Designing an antibody Fv against a bacterial carrier domain

How does an antibody grip a small helical surface where greasy side chains lie next to acidic ones? Nonpolar groups gain from being covered, while carboxylates resist losing their water unless given a polar partner. This is the problem posed by the target, a carrier domain-containing protein from Pseudomonadota. The structures and outcomes described here are all computed, so experiments could tell a different story.

Target sequence: MNETIRDLLAKFGALPVTMDQIADDADLYAAGLSSFASVQLMLGIEDAFDIEFPDNLLNRKSFASIVAIEKTVGMILDSRKVA

Starting Fv: VH: QVQLVESGGGVVQPGRSLRLSCAASGFTLTNHFMHWIRQSPGKGLEWVAIIWSILDITYYADSVKGRFTISRDNSKNTLYLQMNSLRAEDTAVYYCAKSNRGRAYLLFVLHVWGQGTTVTVSS VL: DIQMTQSPSTLSTSVGDRVTITCRASQSIYSRLAWYQQKPGKAPKLLIYKASIRHSGVPSRFSGSGSGTEFTLTISSLQPDDFATYYCQQSRSPPTFGQGTKLEIK

In silico complex, binder last:
């Protein structure tokens, strides 16, 4: 999960630093992630994990860090198991 | 019942400004992704801009970035496109469009279109 | 930018014909493709999104298929109301449109 999210972040995040300079808990908006880039990243995550985000998860908390993205993806994958 | 009606088009000289309006009925603008698209004989259909206030998203096609501003007035349920420094290449029919809610993948699906308003930029 | 190429540019057909229009993306867009119908003097109208999902109110004679880079719109039995121009549009990134396919009466 982490490596895939980092690859997508490198592709869509338009960040001014390389992925090895970003800690898992680092604030991505402070690192230069725009709101539009975060939506592009989320669409890339849908494609990579074969999931569909409800649009109410398109909020700043969901994109705040790599850890937050992993948590959000995990919640969606777990909701499939319960359903 | 869901309707979008554009207005404010006209004939203007290069370098001038024009503001387009898009009146929405049957839904609340604030909660939807709203777009401007233009259509010209030379370039066909071309996406222009998006606004969605929940994430503070405004984003523009490179061809209009820095010249056009998308905005909304929630009290009037109206979308705007402020077009500055107009060029001949901006000549087109301008449509506003709405994306439905529910899933992130709907962001760029243009569910409802207005009837369009014509902008002509010529000397 | 993701370039969208439609074929054919124009298609002469008759009522009752089966029509197939193709759309190719310059890179994978997965299933993120929409189809629109436009009649002269009117705005485009959404037919299909996510490659194969019919929008509400679209007749069942319209169907879409494909994934990755190649997509088709099929009209199983052409009706008089279907003579129009059809556009594909990728919805993976900021939209880009095909150049259109004009469907004409033979």
């Amino acid at each position: 999960m982490n490596e895939t999210i980092r690859d997508l972040l490198a592709k869509f995040g338009a960040l001014p630093v390389t992925m090895d300079q970003i800690a898992d808990d680092a604030d991505l908006y402070a690192a230069g992630l725009s709101s539009f880039a975060s939506v592009q990243l989320m669409l890339g995550i849908e494609d990579a994990f074969d999931i569909e985000f409800p649009d109410n998860l398109l909020n700043r908390k969901s994109f705040a860090s790599i850890v937050a993205i992993e948590k959000t993806v995990g919640m969606i994958l777990d909701s499939r198991k319960v359903a | 019942q869901v309707q979008l009606v554009e207005s404010g088009g006209g004939v203007v000289q290069p370098g001038r400004s024009l503001r387009l309006s898009c009146a929405a009925s049957g839904f609340t603008l604030t909660n939807h992704f709203m777009h401007w698209i233009r259509q010209s004989p030379g370039k066909g259909l071309e996406w222009v801009a998006i606004i969605w206030s929940i994430l503070d998203i405004t984003y523009y096609a490179d061809s209009v970035k820095g010249r056009f501003t998308i905005s909304r007035d929630n009290s009037k349920n109206t979308l705007y496109l402020q077009m500055n420094s107009l060029r001949a290449e901006d000549t087109a029919v301008y449509y506003c469009a709405k994306s439905n809610r529910g899933r992130a993948y709907l962001l760029f699906v243009l569910h409802v279109w207005g009837q369009g308003t014509t902008v002509t930029v010529s000397s | 930018d993701i370039q969208m190429t439609q074929s054919p540019s124009t298609l002469s057909t008759s009522v009752g014909d089966r029509v197939t229009i193709t759309c190719r993306a310059s890179q994978s867009i997965y299933s993120r493709l929409a189809w629109y119908q436009q009649k002269p003097g009117k705005a485009p109208k959404l037919l299909i999104y996510k490659a194969s999902i019919r929008h509400s109110g679209v007749p069942s004679r319209f169907s879409g298929s494909g994934s990755g880079t190649e997509f088709t719109l099929t009209i199983s039995s052409l009706q008089p109301d279907d003579f129009a121009t059809y556009y594909c549009q990728q919805s993976r990134s900021p939209p880009t449109f095909g150049q259109g396919t004009k469907l004409e009466i033979k």

Binder residues are labelled HC for heavy chain or LC for light chain and are numbered sequentially along each, without an antibody numbering scheme. Unlabelled residues belong to the target. Each trial is built on and compared with the reference, the best design so far, which is initially the starting Fv.

The first trial swaps HC phenylalanine 108 to alanine in CDR-H3, where the ring rests against Phe36 on a target helix. With this swap, predicted binding gets much worse, and the reference stands. Alanine hardly reaches Phe36. HC Ile57 picks up Val39 and HC Leu107 picks up Leu43, but HC Arg101 loses its salt bridge to Asp55, and HC Ala104 loses its backbone hydrogen bond to Phe53. The ring probably both covers nonpolar surface and braces the rest of the loop.

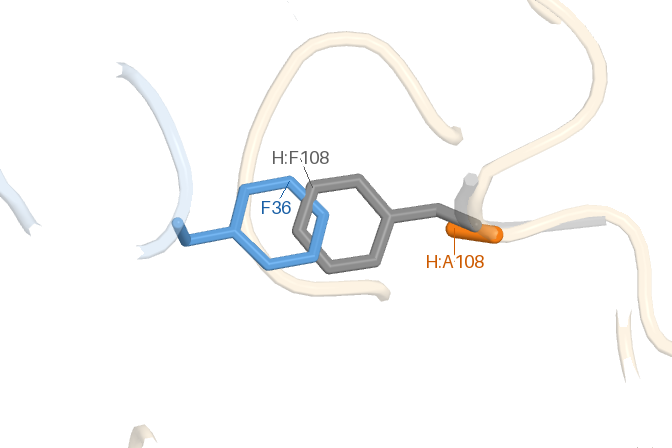
HC phenylalanine 108 to alanine near Phe36, with the old binder laid onto the new pose and, as in all close-ups, the old side chain gray, the new one orange and target residues blue. In every panel, a dashed line is a polar contact in that particular model; the text follows the consensus of the predictions, so the two can differ.

The next trial combines HC tryptophan 52 to tyrosine, HC arginine 103 to aspartate and LC proline 94 to threonine. The original residues respectively touch Leu58, form a salt bridge with Glu52 and lie against Phe36. The modelled interaction loses a great deal of strength against the reference, and the swaps are dropped. The variant cannot be placed on the target reliably, so its contacts are unknown. Repulsion between the aspartate and Glu52 is plausible, but no single swap can be blamed.

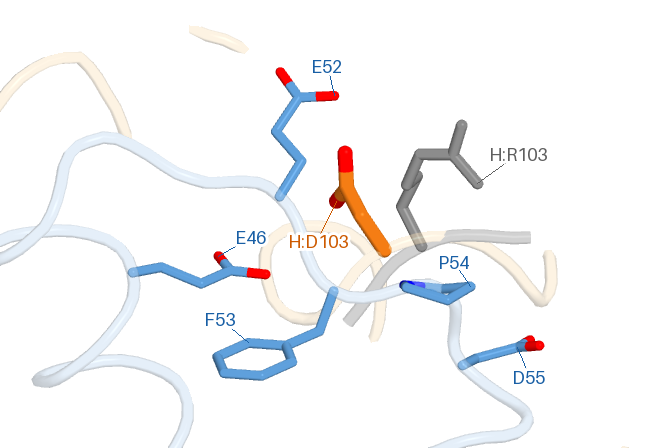
HC arginine 103 to aspartate near Glu52, Phe53, Pro54 and Asp55, with the variant laid onto the earlier design's pose.

In CDR-H2, a trial swaps HC leucine 55 to phenylalanine. The leucine only grazes Ser35, Leu58 and Arg60. Incorporating the swap is predicted to boost affinity, and this variant becomes the reference. The ring settles against Leu58, Asn59 and Arg60, while HC Ala104 adds side-chain contact with Phe53. A larger, flat side chain seems to fill space that leucine leaves open.

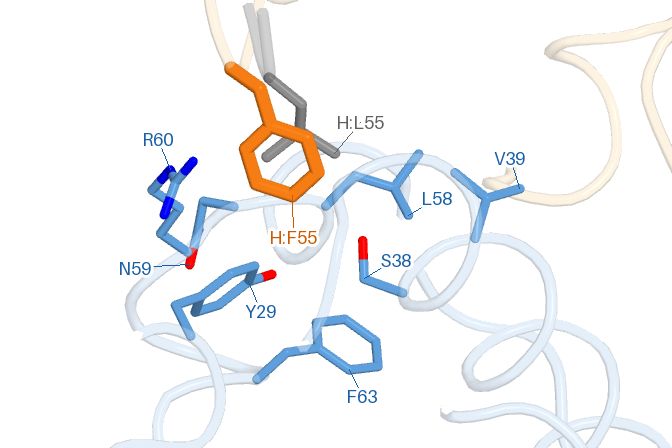
HC leucine 55 to phenylalanine among target residues including Tyr29, Leu58, Asn59 and Arg60.

LC isoleucine 53 to arginine alters a CDR-L2 residue that has no lasting contact with the target. For this variant, predicted binding persists about unchanged, and the swap is not kept. The arginine does form a salt bridge with Glu52. That glutamate already has partners in LC Lys50 and HC Arg103, which may be why another positive charge adds little.

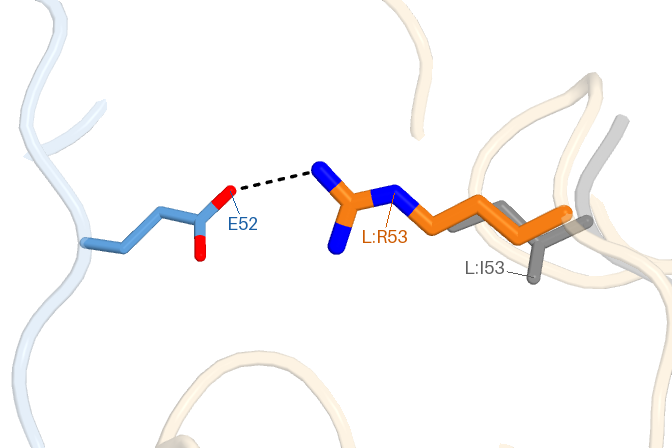
LC isoleucine 53 to arginine beside Glu52.

HC alanine 104 to methionine changes a CDR-H3 residue tucked against Met42, Phe53 and Leu58, with its backbone hydrogen-bonded to that of Phe53. With methionine, computed affinity falls steeply, so alanine stays. The longer side chain keeps those contacts and also reaches Val39, Leu43 and Glu46. Nearby, HC Phe55 gains Met42 and HC Arg103 lies closer against Glu52. The added contacts do not explain the loss, though crowding in a space suited to a methyl group is one possibility.

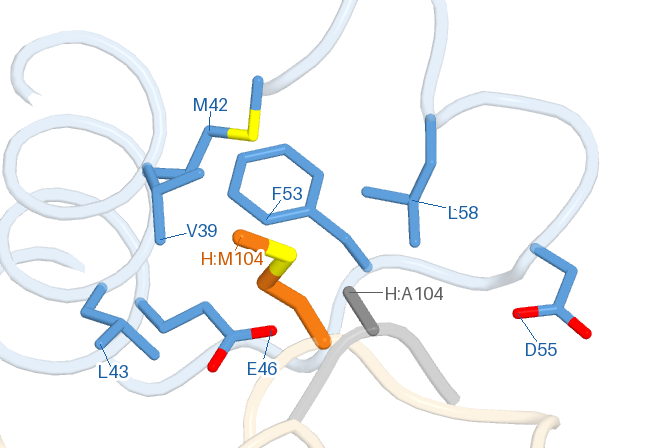
HC alanine 104 to methionine among Val39, Met42, Leu43, Glu46, Phe53 and Leu58.

Another trial combines HC isoleucine 57 to leucine, HC arginine 103 to tyrosine and LC tyrosine 30 to asparagine. In the reference, the isoleucine touches Ser35, the arginine pairs with Glu52 and the tyrosine leans on Asp47. With these swaps, predicted binding gets better, and all are carried into a new reference. HC Leu57 touches Phe36 as well as Ser35. HC Tyr103 trades the salt bridge for contact along Glu52, Phe53 and Pro54, and LC Asn30 hydrogen-bonds to Asp47. HC Ala104 gives up its side-chain contact with Phe53. Broader packing and a polar partner for Asp47 could each help, but the credit cannot be divided.

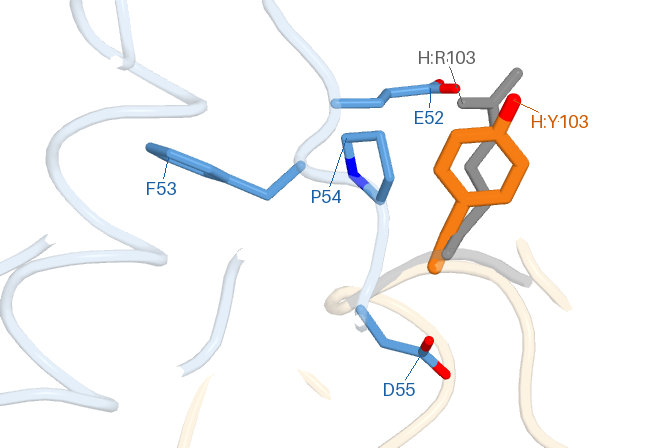
HC arginine 103 to tyrosine beside Glu52, Phe53, Pro54 and Asp55.

HC tyrosine 103 to phenylalanine removes the hydroxyl from the ring lying along Glu52, Phe53 and Pro54. The modelled interaction keeps roughly the strength of the reference, which retains tyrosine. Phenylalanine still covers Glu52 and Pro54 but lets go of Phe53, and HC Phe55 loses touch with Val39. The hydroxyl appears to contribute little.

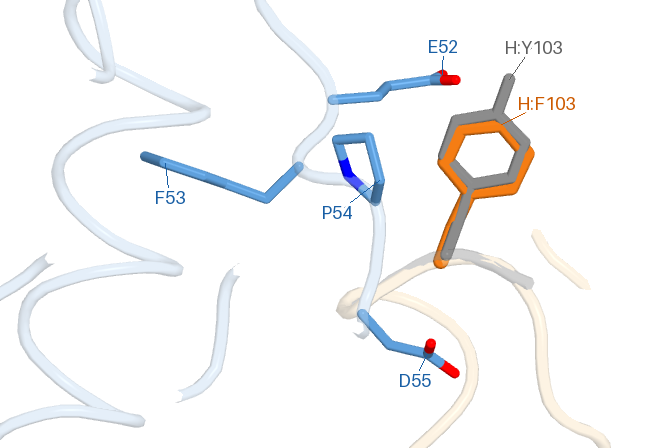
HC tyrosine 103 to phenylalanine next to Glu52, Phe53 and Pro54.

In CDR-L3, a trial swaps LC arginine 92 to valine. The arginine hydrogen-bonds to Gln40, lies against Leu43 and forms a salt bridge with Asp47. Incorporating valine is expected to reduce affinity, and the swap is discarded. Valine only brushes Gln40 and Leu43. It may be a poor match for this partly polar spot, since it brings a branched nonpolar group with little to cover.

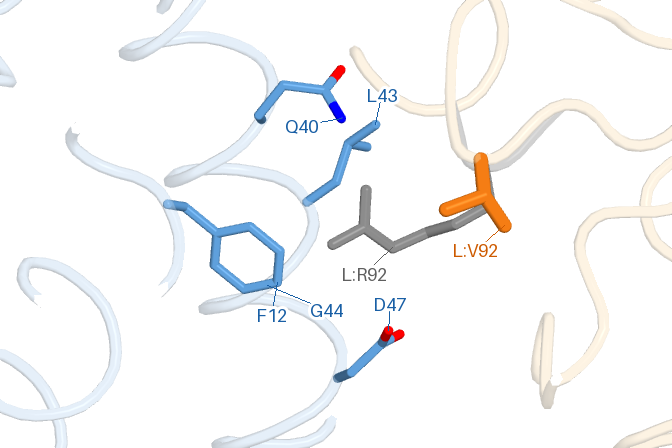
LC arginine 92 to valine near Phe12, Gln40, Leu43 and Asp47.

LC asparagine 30 to aspartate alters the CDR-L1 residue that hydrogen-bonds to Asp47. For this variant, predicted binding deteriorates, and asparagine is retained. Aspartate still touches Asp47, but the hydrogen bond is gone and the negative charges sit close together. Because the shape hardly changes, replacing a hydrogen-bond donor with a like charge is the likely cause.

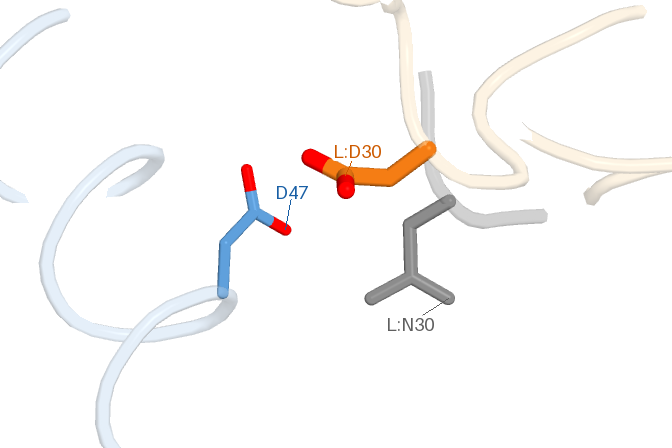
LC asparagine 30 to aspartate beside Asp47.

LC arginine 92 to tyrosine returns to the residue spanning Gln40, Leu43 and Asp47. With tyrosine, computed affinity falls, and the reference is unchanged. The ring makes only glancing contact with these residues and Phe12. Like valine, it seems to add nonpolar bulk without finding a snug fit.

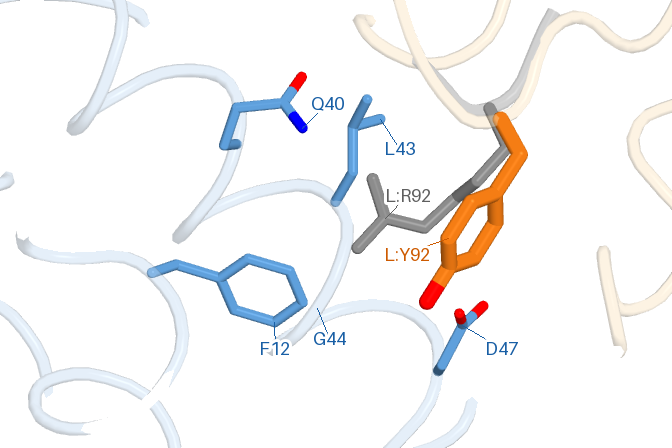
LC arginine 92 to tyrosine near Phe12, Gln40, Leu43 and Asp47.

HC leucine 107 to aspartate changes a CDR-H3 side chain that rests on Val39. With this swap, predicted binding gets far worse, so leucine stays. The aspartate scarcely meets Leu43, and the binder shifts on the target. HC Trp52 gains Val39 and Met42, and HC Phe55 moves from Val39 and Leu58 to Met42. HC Gly102 loses its backbone-to-backbone hydrogen bond with Asp55. A carboxylate is probably too costly to bury against this greasy helix face.

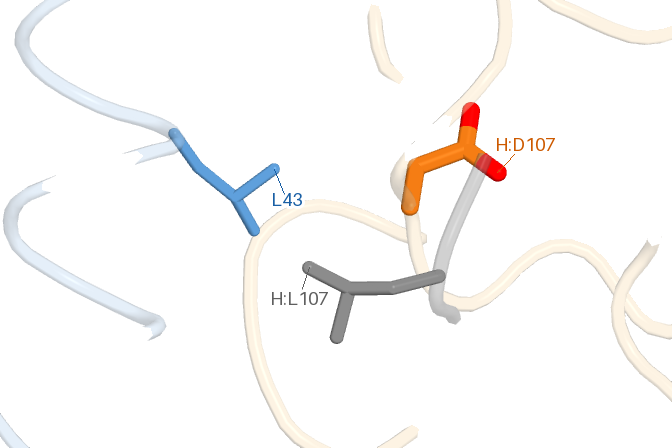
HC leucine 107 to aspartate near Leu43, with the old binder laid onto the new pose.

Back in CDR-H2, HC tyrosine 59 to leucine replaces a ring that lies against Phe36. The modelled interaction loses strength against the reference, and the swap is set aside. Leucine still touches Phe36, but neighboring HC Leu57 no longer does. A branched side chain may fit this spot less well than a flat one.

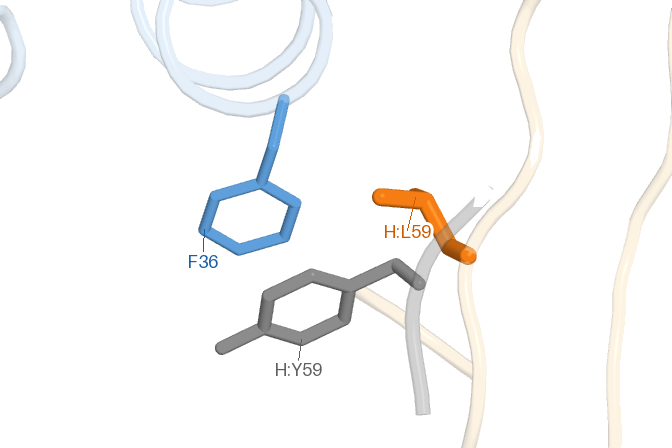
HC tyrosine 59 to leucine beside Phe36.

HC tyrosine 59 to histidine alters the same contact with Phe36. Incorporating histidine is predicted to leave affinity about where it is, and the reference keeps tyrosine. The smaller ring maintains the contact. Taken with the leucine result, this suggests that a flat aromatic shape matters more here than greasiness.

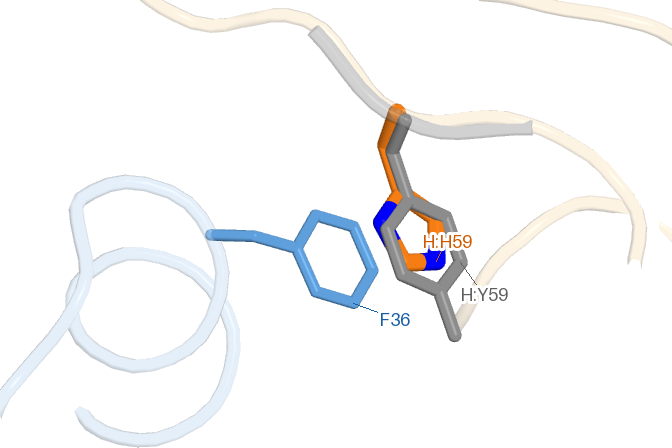
HC tyrosine 59 to histidine beside Phe36.

LC arginine 92 to serine again replaces the partner of Gln40, Leu43 and Asp47. For this variant, predicted binding persists at about the same level, and arginine remains. Serine barely reaches Gln40 and Leu43, while HC Leu57 gains contact with Val39. Losing arginine's bonds therefore cannot by itself account for the valine and tyrosine results. A small polar residue may simply sit more comfortably here than a poorly fitted nonpolar one.

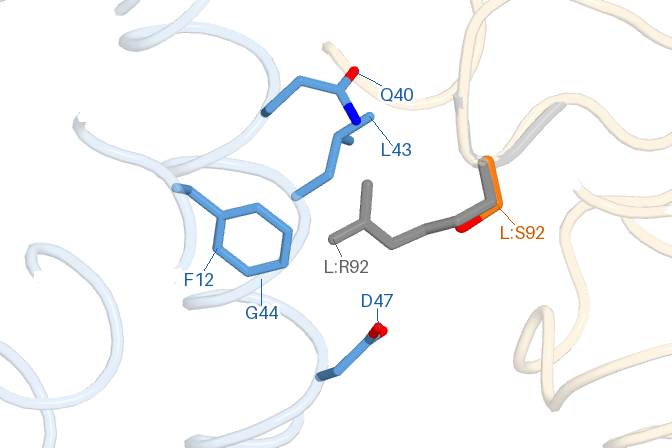
LC arginine 92 to serine near Phe12, Gln40, Leu43 and Asp47.

HC arginine 101 to lysine changes a CDR-H3 residue that both lies against Asp55 and forms a salt bridge with it. With lysine, computed affinity rises, and the variant becomes the reference. The salt bridge survives, while the additional packing is lost. The contacts offer no clear reason for the gain, although the slimmer lysine may be easier to accommodate.

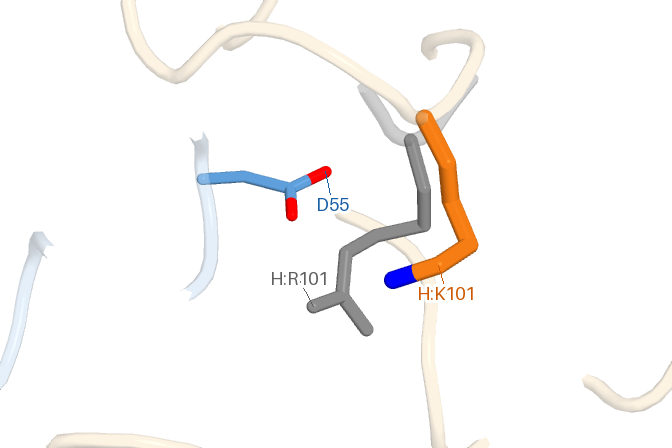
HC arginine 101 to lysine beside Asp55.

This variant is the best design overall, with a confidently modelled interface and much better predicted binding than the start. It carries HC leucine 55 to phenylalanine, HC isoleucine 57 to leucine, HC arginine 101 to lysine, HC arginine 103 to tyrosine and LC tyrosine 30 to asparagine.

Final Fv: VH: QVQLVESGGGVVQPGRSLRLSCAASGFTLTNHFMHWIRQSPGKGLEWVAIIWSIFDLTYYADSVKGRFTISRDNSKNTLYLQMNSLRAEDTAVYYCAKSNKGYAYLLFVLHVWGQGTTVTVSS VL: DIQMTQSPSTLSTSVGDRVTITCRASQSINSRLAWYQQKPGKAPKLLIYKASIRHSGVPSRFSGSGSGTEFTLTISSLQPDDFATYYCQQSRSPPTFGQGTKLEIK

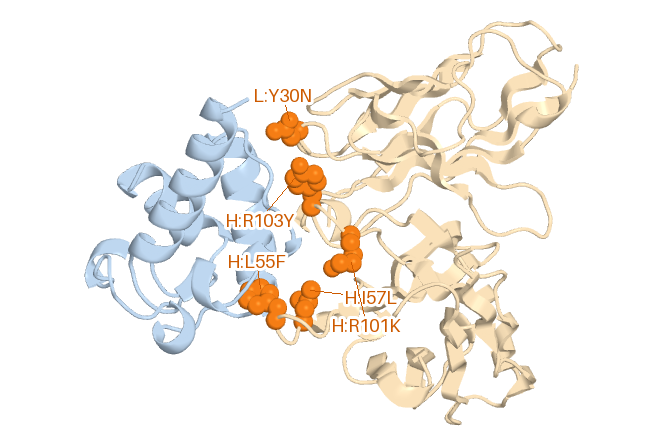
The whole final complex, with the target pale blue, the binder pale orange and side chains that differ from the start shown as orange spheres.

For this target, the predictions favor well-fitted nonpolar cover over Phe36, Val39, Leu43 and Leu58. That means phenylalanine at HC 55 and HC 108, leucine at HC 107 and an aromatic ring at HC 59, alongside HC Trp52, HC Leu57 and LC Pro94, which are not tested individually. HC 104 is best kept small, and the backbones of HC Ala104 and HC Gly102 hydrogen-bond to Phe53 and Asp55. Either tyrosine or phenylalanine serves at HC 103.

Around the acidic residues, the predictions favor lysine at HC 101 for Asp55 and a neutral hydrogen-bond donor at LC 30 for Asp47. The untested LC Arg32 pairs with Glu46 and Asp47, and the untested LC Lys50 with Glu52, while an extra positive charge at LC 53 brings no clear benefit. LC 92 accepts arginine or serine. The swaps to avoid are those that put a negative charge beside Asp47 or on the greasy helix face, add bulk at HC 104, strip the ring from HC 59 or HC 108, or place valine or tyrosine at LC 92.